User: How can a small helical protein grip strands and loops where charged side chains mingle with exposed backbone and scattered greasy patches? The target is archaeal small ribosomal subunit protein eS6, and the binder is a 69-residue, two-helix minibinder.

Target: MFKVVVSHKDKSYQIETDTDKLIGLKIGDEFDGSIIGLPGYKLKITGGSDKDGFPMRKDIEGSRRVKVLLSSGPGFKPRRKGERRRKSVRGNTISEDIVQVNTVVVKEGEKPIKELISKKEKEE

Starting binder: GSDSEEEEEIAIRIYEIADRMMRRAFHEKKRVEALGDSKELKEKEIELNILMAKLENLQQEIIDFLEQQ

Predicted complex (target, then binder):
């Protein structure tokens, strides 16, 4: 099950889905909103996080958790013990270990997202 | 130049602040999940998930900025 955060303009919504059709998609990929109950919409994957809250990075290929150095780069001036700590992040590819998928609307459908979410809840 | 170096330093600092905020939001989400399943608690969980998404998007924008330098 994925929790899909859909951002449209200045509003965000959460949709839960059991689809496996997001597995293998990468940050930057677009998919048909019908997969998550938003017919007519087209969505782009902007990120996500795994069960332990480690975020996906678009610049890292793959789906596995990896450790990166956050304290390197131009202008960095370390001030603390552990300044070269490795932090866990995820690669850019959605896998079964991902629990949250972040998206943005790139093509708007006919019905507002809020209406589509409310209709689904009433049909339970 | 010195302006570009200052901008990169600021970007790296913002990235690190966003990382700390995402970790705090995740831990608060776990606390909220442990409290129960009321409508109010579920709405708080959703708000925290949205916050984490926004912080992650900010980090991706920072990565784009740093790669242009």
């Amino acid at each position: 099950m994925f929790k899909v955060v859909v951002s449209h303009k200045d509003k965000s919504y959460q949709i839960e889905t059991d689809t496996d059709k997001l597995i293998g998609l990468k940050i930057g990929d677009e998919f048909d909103g019908s997969i998550i109950g938003l017919p007519g919409y087209k969505l782009k994957i902007t990120g996500g996080s795994d069960k332990d809250g480690f975020p996906m990075r678009k610049d890292i290929e793959g789906s596995r958790r990896v450790k990166v150095l956050l304290s390197s780069g131009p202008g960095f001036k370390p001030r603390r013990k552990g300044e070269r700590r490795r932090k866990s992040v995820r690669g850019n590819t959605i896998s079964e270990d991902i629990v949250q998928v972040n998206t943005v609307v790139v093509k708007e459908g006919e019905k507002p997202i809020k209406e589509l979410i409310s209709k689904k809840e009433k049909e339970e | 130049g010195s302006d570009s170096e200052e901008e990169e330093e600021i970007a790296i600092r913002i990235y690190e602040i966003a990382d700390r905020m995402m970790r705090r939001a995740f831990h608060e989400k776990k606390r909220v999940e442990a409290l129960g399943d009321s409508k109010e608690l579920k709405e708080k969980e959703i708000e925290l998930n949205i916050l984490m998404a926004k912080l992650e998007n900010l980090q991706q924008e920072i990565i784009d900025f740093l790669e242009q330098q």

Advisor: It has to pair charges and cover nonpolar surface without stranding polar groups away from water. Every structure and binding outcome here is a prediction, and none is measured. Each round makes swaps in the incumbent, the best binder so far.

User: Round 1 is K29R/I63V/E67Q. K29 grazes target Q100, I63 rests on target R57, and E67 sits near the like charge of target D59.

Advisor: By the model, binding is about as likely as before, so the start stays. R29 hydrogen-bonds to target Q100, Q67 to target D59, and V63 keeps the old contact. Lost contacts at binder A53 and Q60 may offset the gains.

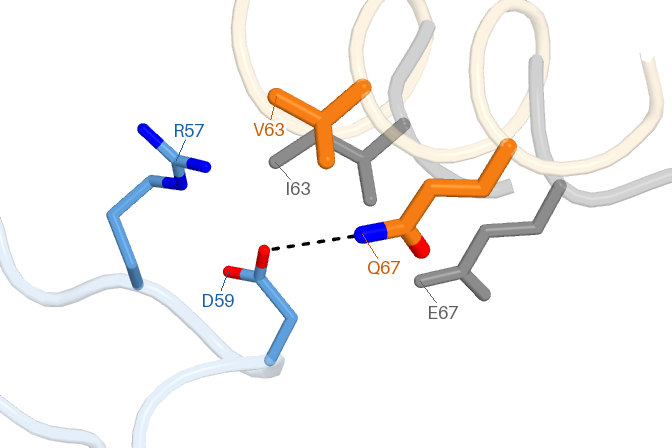
I63V and E67Q near target R57 and D59, with old side chains gray, new ones orange and target residues blue. The close-ups each come from a single predicted structure, whose polar contacts are dashed; the discussion ignores those that don't recur across predictions.

User: What about Y15D/E45D/I50V/E67D? On the target, Y15 hydrogen-bonds to R57 and lies against L70, E45 pairs with K3, I50 touches S12, and E67 neighbors D59.

Advisor: This variant is less likely to bind, by the model. D45 and V50 keep their partners and D67 has none. D15 only brushes the target, so losing the tyrosine's reach is a plausible cause.

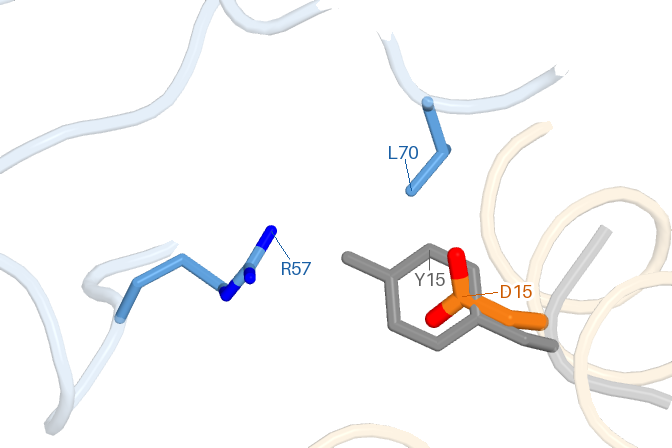
Y15D beside target R57 and L70.

User: And R23D/F26Y/I50S/I63Y? R23 has no regular partner, F26 covers the target's K51/D52/G53 loop, I50 meets target S12, and I63 target R57.

Advisor: Predicted chances of binding fall sharply. Y26, S50 and Y63 hydrogen-bond to the target's K51 backbone, S12 and D59 respectively, while D23 stays unpaired. Such bonds compete with water and may not repay the contacts lost at binder A53 and Q60.

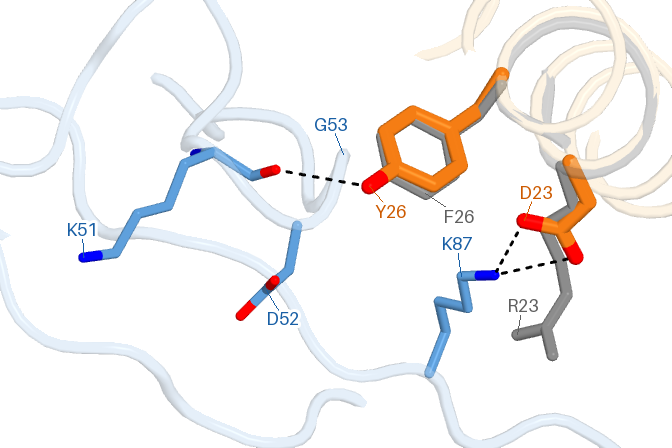
F26Y and R23D with target K51, D52, G53 and K87.

User: Next is N49T/E56M/Q59M, in helix 2. N49 hydrogen-bonds to target Q14 and Q100. E56 hydrogen-bonds to target N102 and the backbone of target G48 and M56. Q59 skims target P55.

Advisor: The model makes this one more likely to bind, and it becomes the incumbent. T49 keeps both partners, and M59 still only skims. Binder M56 settles against target G48, S49 and P55. Methionine probably avoids the cost of stripping water from a carboxylate there, though no variant isolates it.

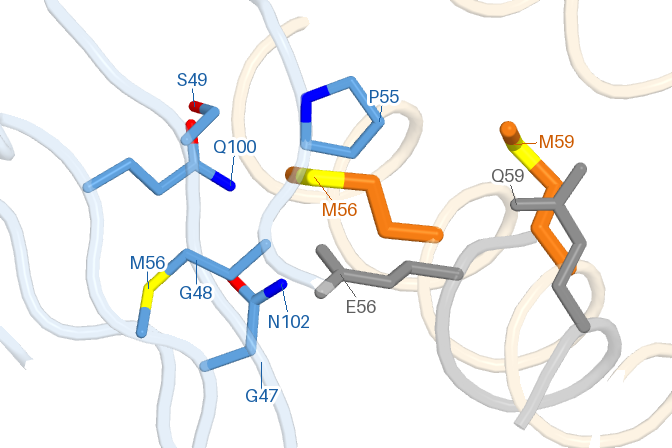
E56M and Q59M near target G48, S49, P55 and N102.

User: Then E5R/K29R/E45S? E5 is free of the target, K29 sits near target K3, and E45 just reaches that lysine.

Advisor: Binding becomes far less likely, and the model finds no reliable arrangement to read contacts from. K29R was tolerated in round 1, so removing the acids, including one near target K3, is more suspect.

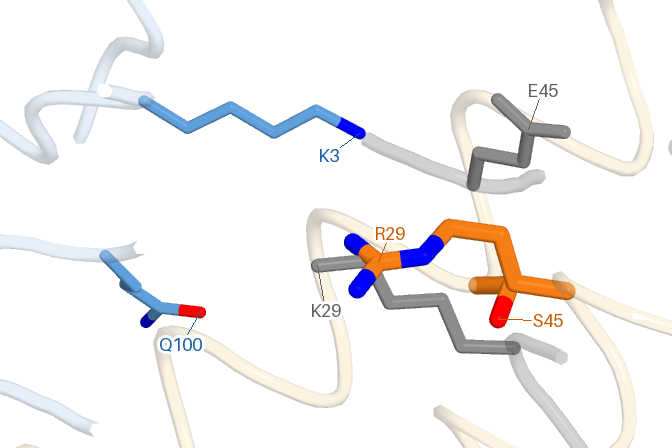
K29R and E45S near target K3 and Q100, overlaid on the earlier design's pose.

User: How does E8D/I46L/I63V fare? E8 has no partner in this incumbent, I46 leans on target Q14, and I63 on target R57.

Advisor: The predicted odds hardly move, and the incumbent stays. L46 and V63 keep those contacts, D8 grazes target S72, and binder T49 loses its bond to target Q14. Similar aliphatic side chains seem interchangeable here.

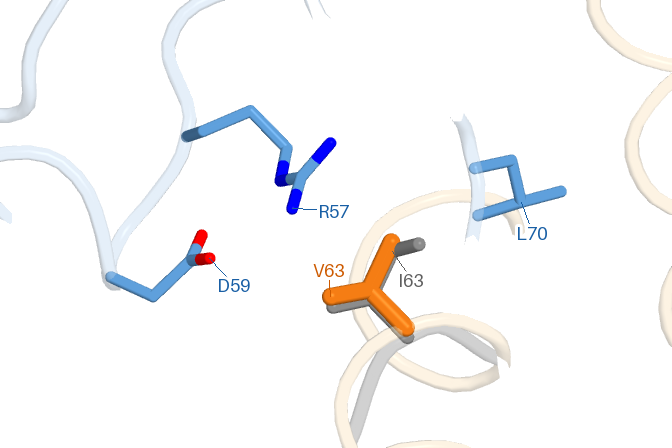
I63V with target R57, D59 and L70.

User: Round 7 is E9D/I12V/Y15D, in helix 1. E9 brushes target R79, I12 touches target L70 and F76, and Y15 shares L70.

Advisor: It is less likely to bind, by the model. D9 and V12 lose contact, while D15 forms a salt bridge with target K87. That pairing apparently cannot make up for uncovering the nonpolar patch.

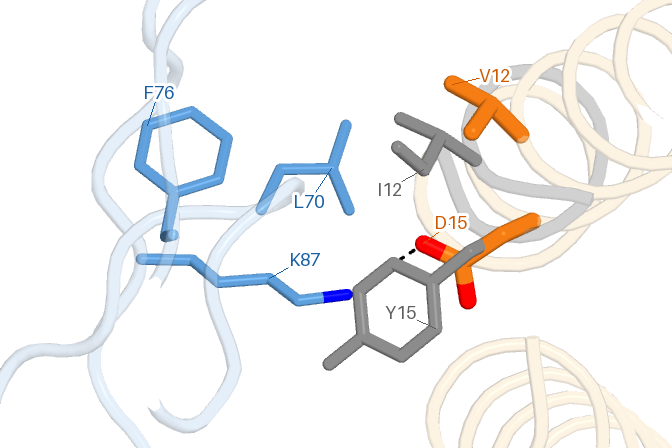
I12V and Y15D beside target L70, F76 and K87.

User: What of E8Q/E9D/F26G/E67R? E8 is unengaged, E9 skims target R79, F26 covers the target's K51/D52/G53 loop, and E67 abuts target D59.

Advisor: The model lowers the likelihood of binding. D9 and R67 form salt bridges with target R79 and D59, and Q8 reaches target F76. But G26 leaves the loop bare, and binder D19, M22 and A53 lose contacts. Glycine may also loosen the helix.

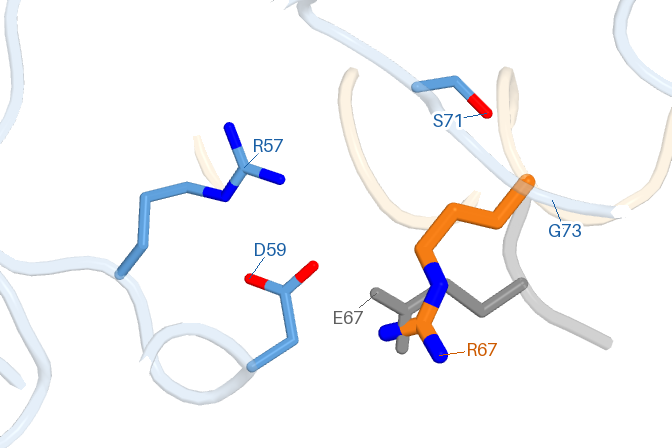
E67R among target R57, D59, S71 and G73.

User: Consider Y15M/K29E/A53I/K54H. On the target, Y15 touches L70, K29 is near K3, A53 nestles against V5 and N102, and K54 grazes S12.

Advisor: This is much less likely to bind, by the model, which cannot place it with confidence. Isoleucine might crowd the alanine's niche, but no contacts are available to test that.

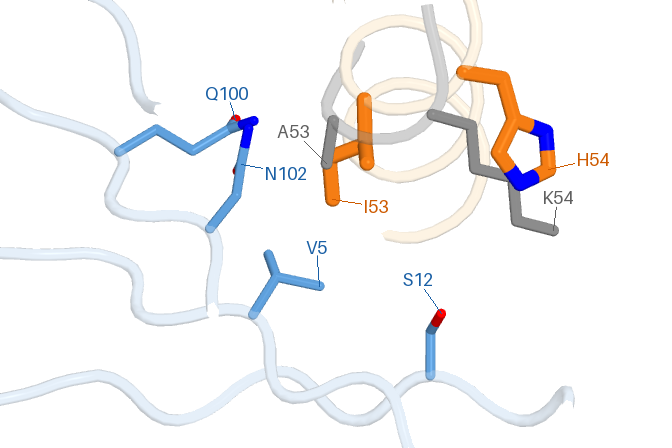
A53I and K54H near target V5, S12, Q100 and N102.

User: And E8K/I46G/T49F/L66A? E8 and L66 have no lasting contacts, I46 lies on target Q14, and T49 hydrogen-bonds to target Q14 and Q100.

Advisor: The predicted likelihood drops steeply. F49 reaches target K3 and keeps the backbone bond with Q100, but G46 scarcely meets target Q14. K8 and A66 touch nothing. Abandoning that glutamine may hurt, as may losing binder E33's salt bridge to target K3.

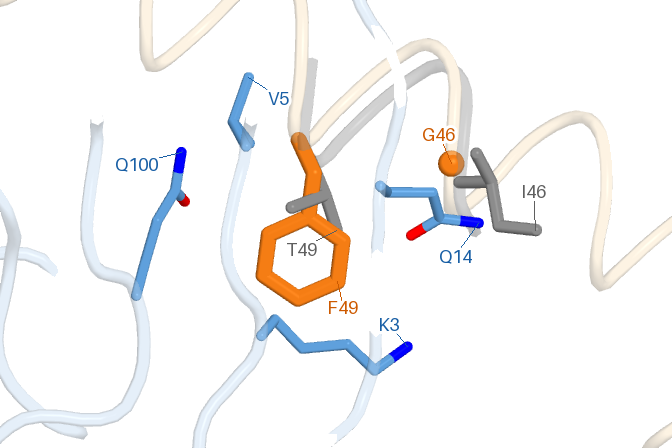
T49F and I46G with target K3, V5, Q14 and Q100.

User: Round 11 brings I12Y/Y15F/I50H. I12 contacts target L70 and F76, Y15 target L70, and I50 target S12.

Advisor: By the model, binding is far less likely. Y12 lies against target G73 and F76, F15 disengages, and H50 spreads over target V5, S12 and Y13. Neither helix 1 ring covers target L70, which may outweigh the added contacts.

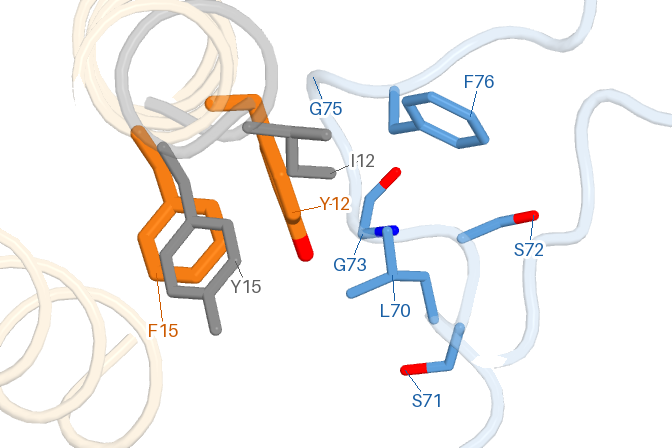
I12Y and Y15F around target L70, G73 and F76.

User: What happens with E5I/E8L/D19P? Of these, only D19 engages the target, through a salt bridge to K87.

Advisor: The design is less likely to bind, by the model. None of the new residues makes contact, and binder I12 leaves target L70. Proline removes the charge pair and probably distorts helix 1.

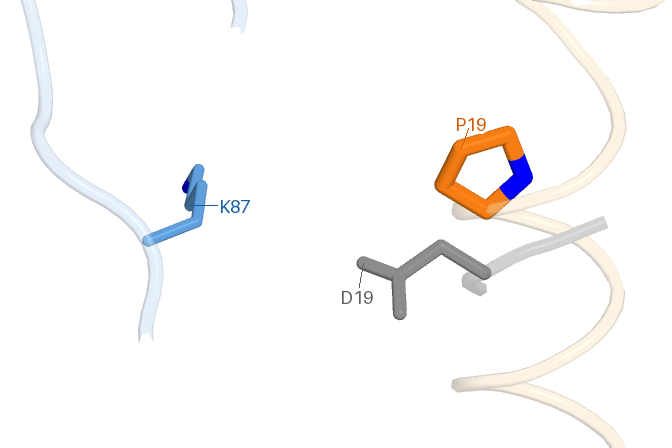
D19P beside target K87.

User: Then E8D/M22Y/I46S/A53Y? E8 is unpaired, while on the target M22 touches P55, I46 touches Q14, and A53 touches V5 and N102.

Advisor: Its modelled chance of binding goes down. Y22, S46 and Y53 hydrogen-bond to the target's G53 backbone, Q14 and S7 respectively, and D8 stays free. Binder F26, E33 and T49 each lose a partner, suggesting that the bulky rings disturb the fit.

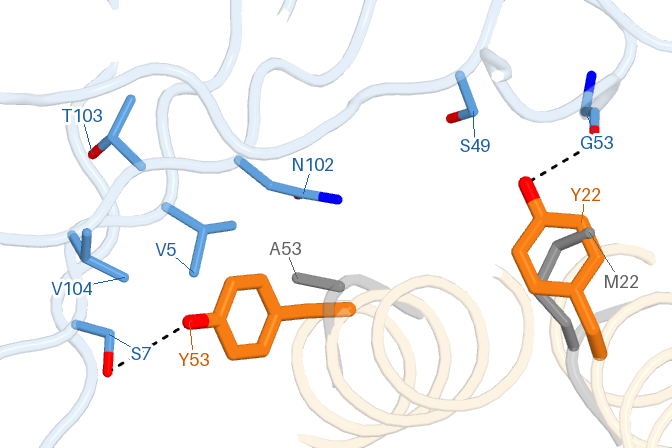
A53Y and M22Y near target V5, S7, G53 and N102.

User: Round 14 is D19E/R23F/K29R/I63V. D19 pairs with target K87, R23 hydrogen-bonds to the backbone of target D52 and G53, K29 neighbors target K3, and I63 touches target R57.

Advisor: This design is more likely to bind, by the model, and takes over as incumbent. E19 keeps the salt bridge and also lies along target K87, which binder E16 now pairs with too. F23 covers target G53 and F54, R29 touches target K3 and hydrogen-bonds to Q100, and V63 holds its contact. The longer acid and new ring are the likelier contributors, since round 1 included the other swaps without gain.

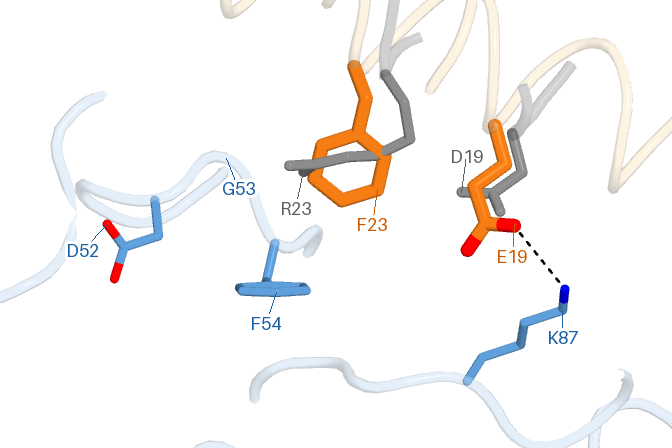
R23F and D19E with target D52, G53, F54 and K87.

User: How about Y15F/T49D/E67D? Y15 now touches target L70 and K87, T49 sits against target K3, Q14 and Q100, and E67 pairs with target R57.

Advisor: Binding is predicted to be less likely. F15 only grazes target L70, D49 keeps the hydrogen bonds without the close packing, and D67 loses the salt bridge while staying near target D59. Any of these losses could contribute.

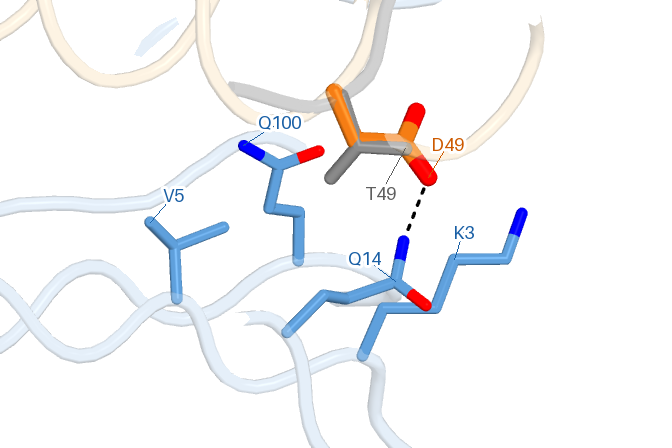
T49D among target K3, V5, Q14 and Q100.

User: And Y15M/E19D/R29E/A53G? On the target, Y15 contacts L70 and K87, E19 pairs with K87, R29 meets K3 and Q100, and A53 meets V5 and N102.

Advisor: The model rates binding far less likely and gives no trustworthy complex. Round 9 also combined M15, E29 and a replacement for A53, so their effects cannot be separated.

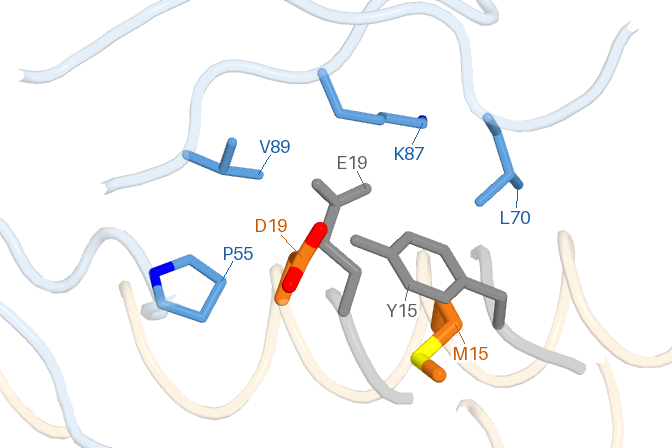
E19D and Y15M near target P55, L70, K87 and V89, overlaid on the earlier design's pose.

User: Next comes Y15H/E45K/N57H/L66A. Y15 and L66 touch target L70, E45 pairs with target K3 and hydrogen-bonds to Q14, and N57 hydrogen-bonds to target T46.

Advisor: A large fall in the likelihood of binding is predicted. H15 and K45 hardly reach the target, and H57 and A66 lose contact. Uncovering target L70 and reversing the charge beside target K3 probably both hurt.

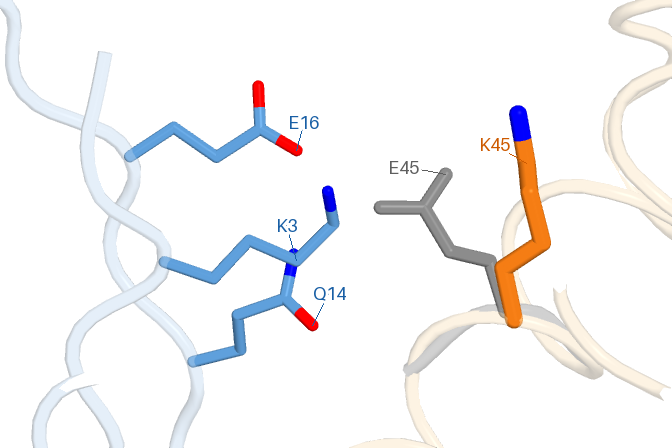
E45K beside target K3, Q14 and E16.

User: What about I12F/E16D/R24A/D64E? I12 touches target L70 and R85, binder E16 pairs with target K87, R24 has no partner, and D64 pairs with target K58.

Advisor: It is about equally likely to bind, by the model, so the incumbent stands. F12 covers target L70, S71 and F76, D16 keeps its salt bridge, A24 stays free, and E64 only brushes target K58. A ring at 12 seems acceptable when the leucine stays covered.

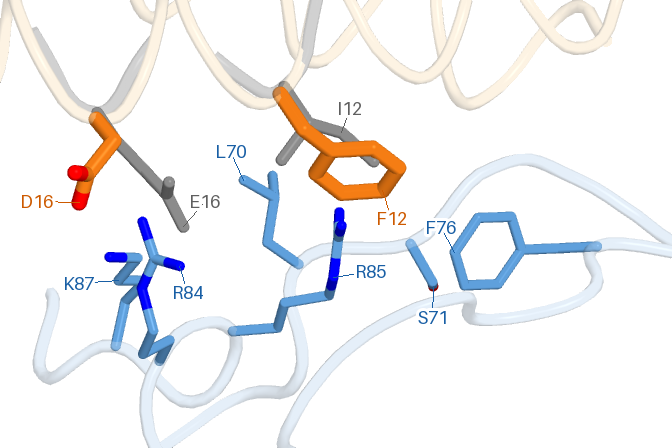
I12F and E16D near target L70, F76, R85 and K87.

User: And F23H/M52I/M56R/D64E? F23 covers target G53 and F54, M52 grazes target S49 and Q100, binder M56 lies against target G48, S49, P55 and Q100, and D64 pairs with target K58.

Advisor: This variant is far less likely to bind, by the model. H23 disengages, I52 touches target Q100, and E64 loses the salt bridge, as was tolerated in round 18. R56 hydrogen-bonds to the backbone of target T46 and M56. Like the original glutamate, it may pay too much to bury a charge.

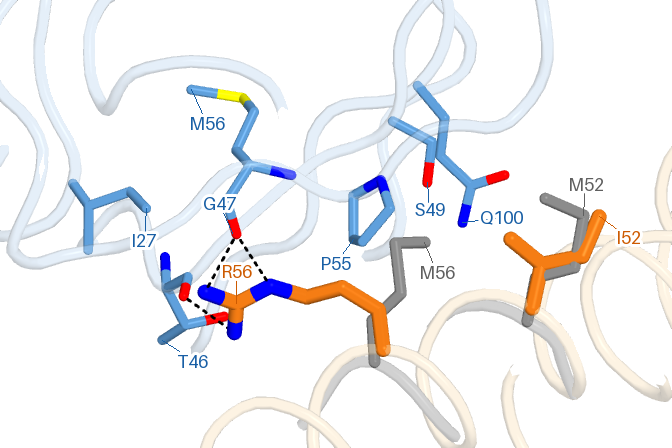
M56R and M52I near target T46, G47, P55 and M56.

User: Which design is best overall, and what does this target want?

Advisor: The round 14 design, carrying D19E/R23F/K29R/N49T/E56M/Q59M/I63V, is more likely to bind than the start, by the model, and its predicted interface is confident.

Final binder: GSDSEEEEEIAIRIYEIAERMMFRAFHERKRVEALGDSKELKEKEIELTILMAKLMNLMQEIVDFLEQQ

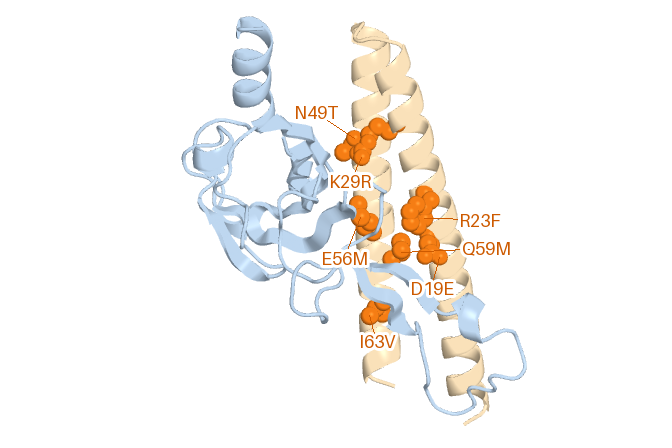
The final complex, target pale blue and binder pale orange, with side chains changed from the start as orange spheres.

Because swaps came in groups, each preference is an inference. On helix 1, the predictions favor isoleucine or phenylalanine at 12 and tyrosine at 15 over target L70, acids at 16 and 19 for target K87, and phenylalanines at 23 and 26 over the target loop from K51 to F54.

On helix 2, they favor an acid at 45 for target K3, an aliphatic residue at 46 and threonine at 49 by target Q14, alanine at 53 against target V5 and N102, and methionine at 56 by target P55. Position 63 accepts isoleucine or valine.

They disfavor replacing Y15 or A53, putting a charge at 56, and placing glycine or proline within the helices. New hydrogen bonds and salt bridges seldom appear to compensate for lost nonpolar contact.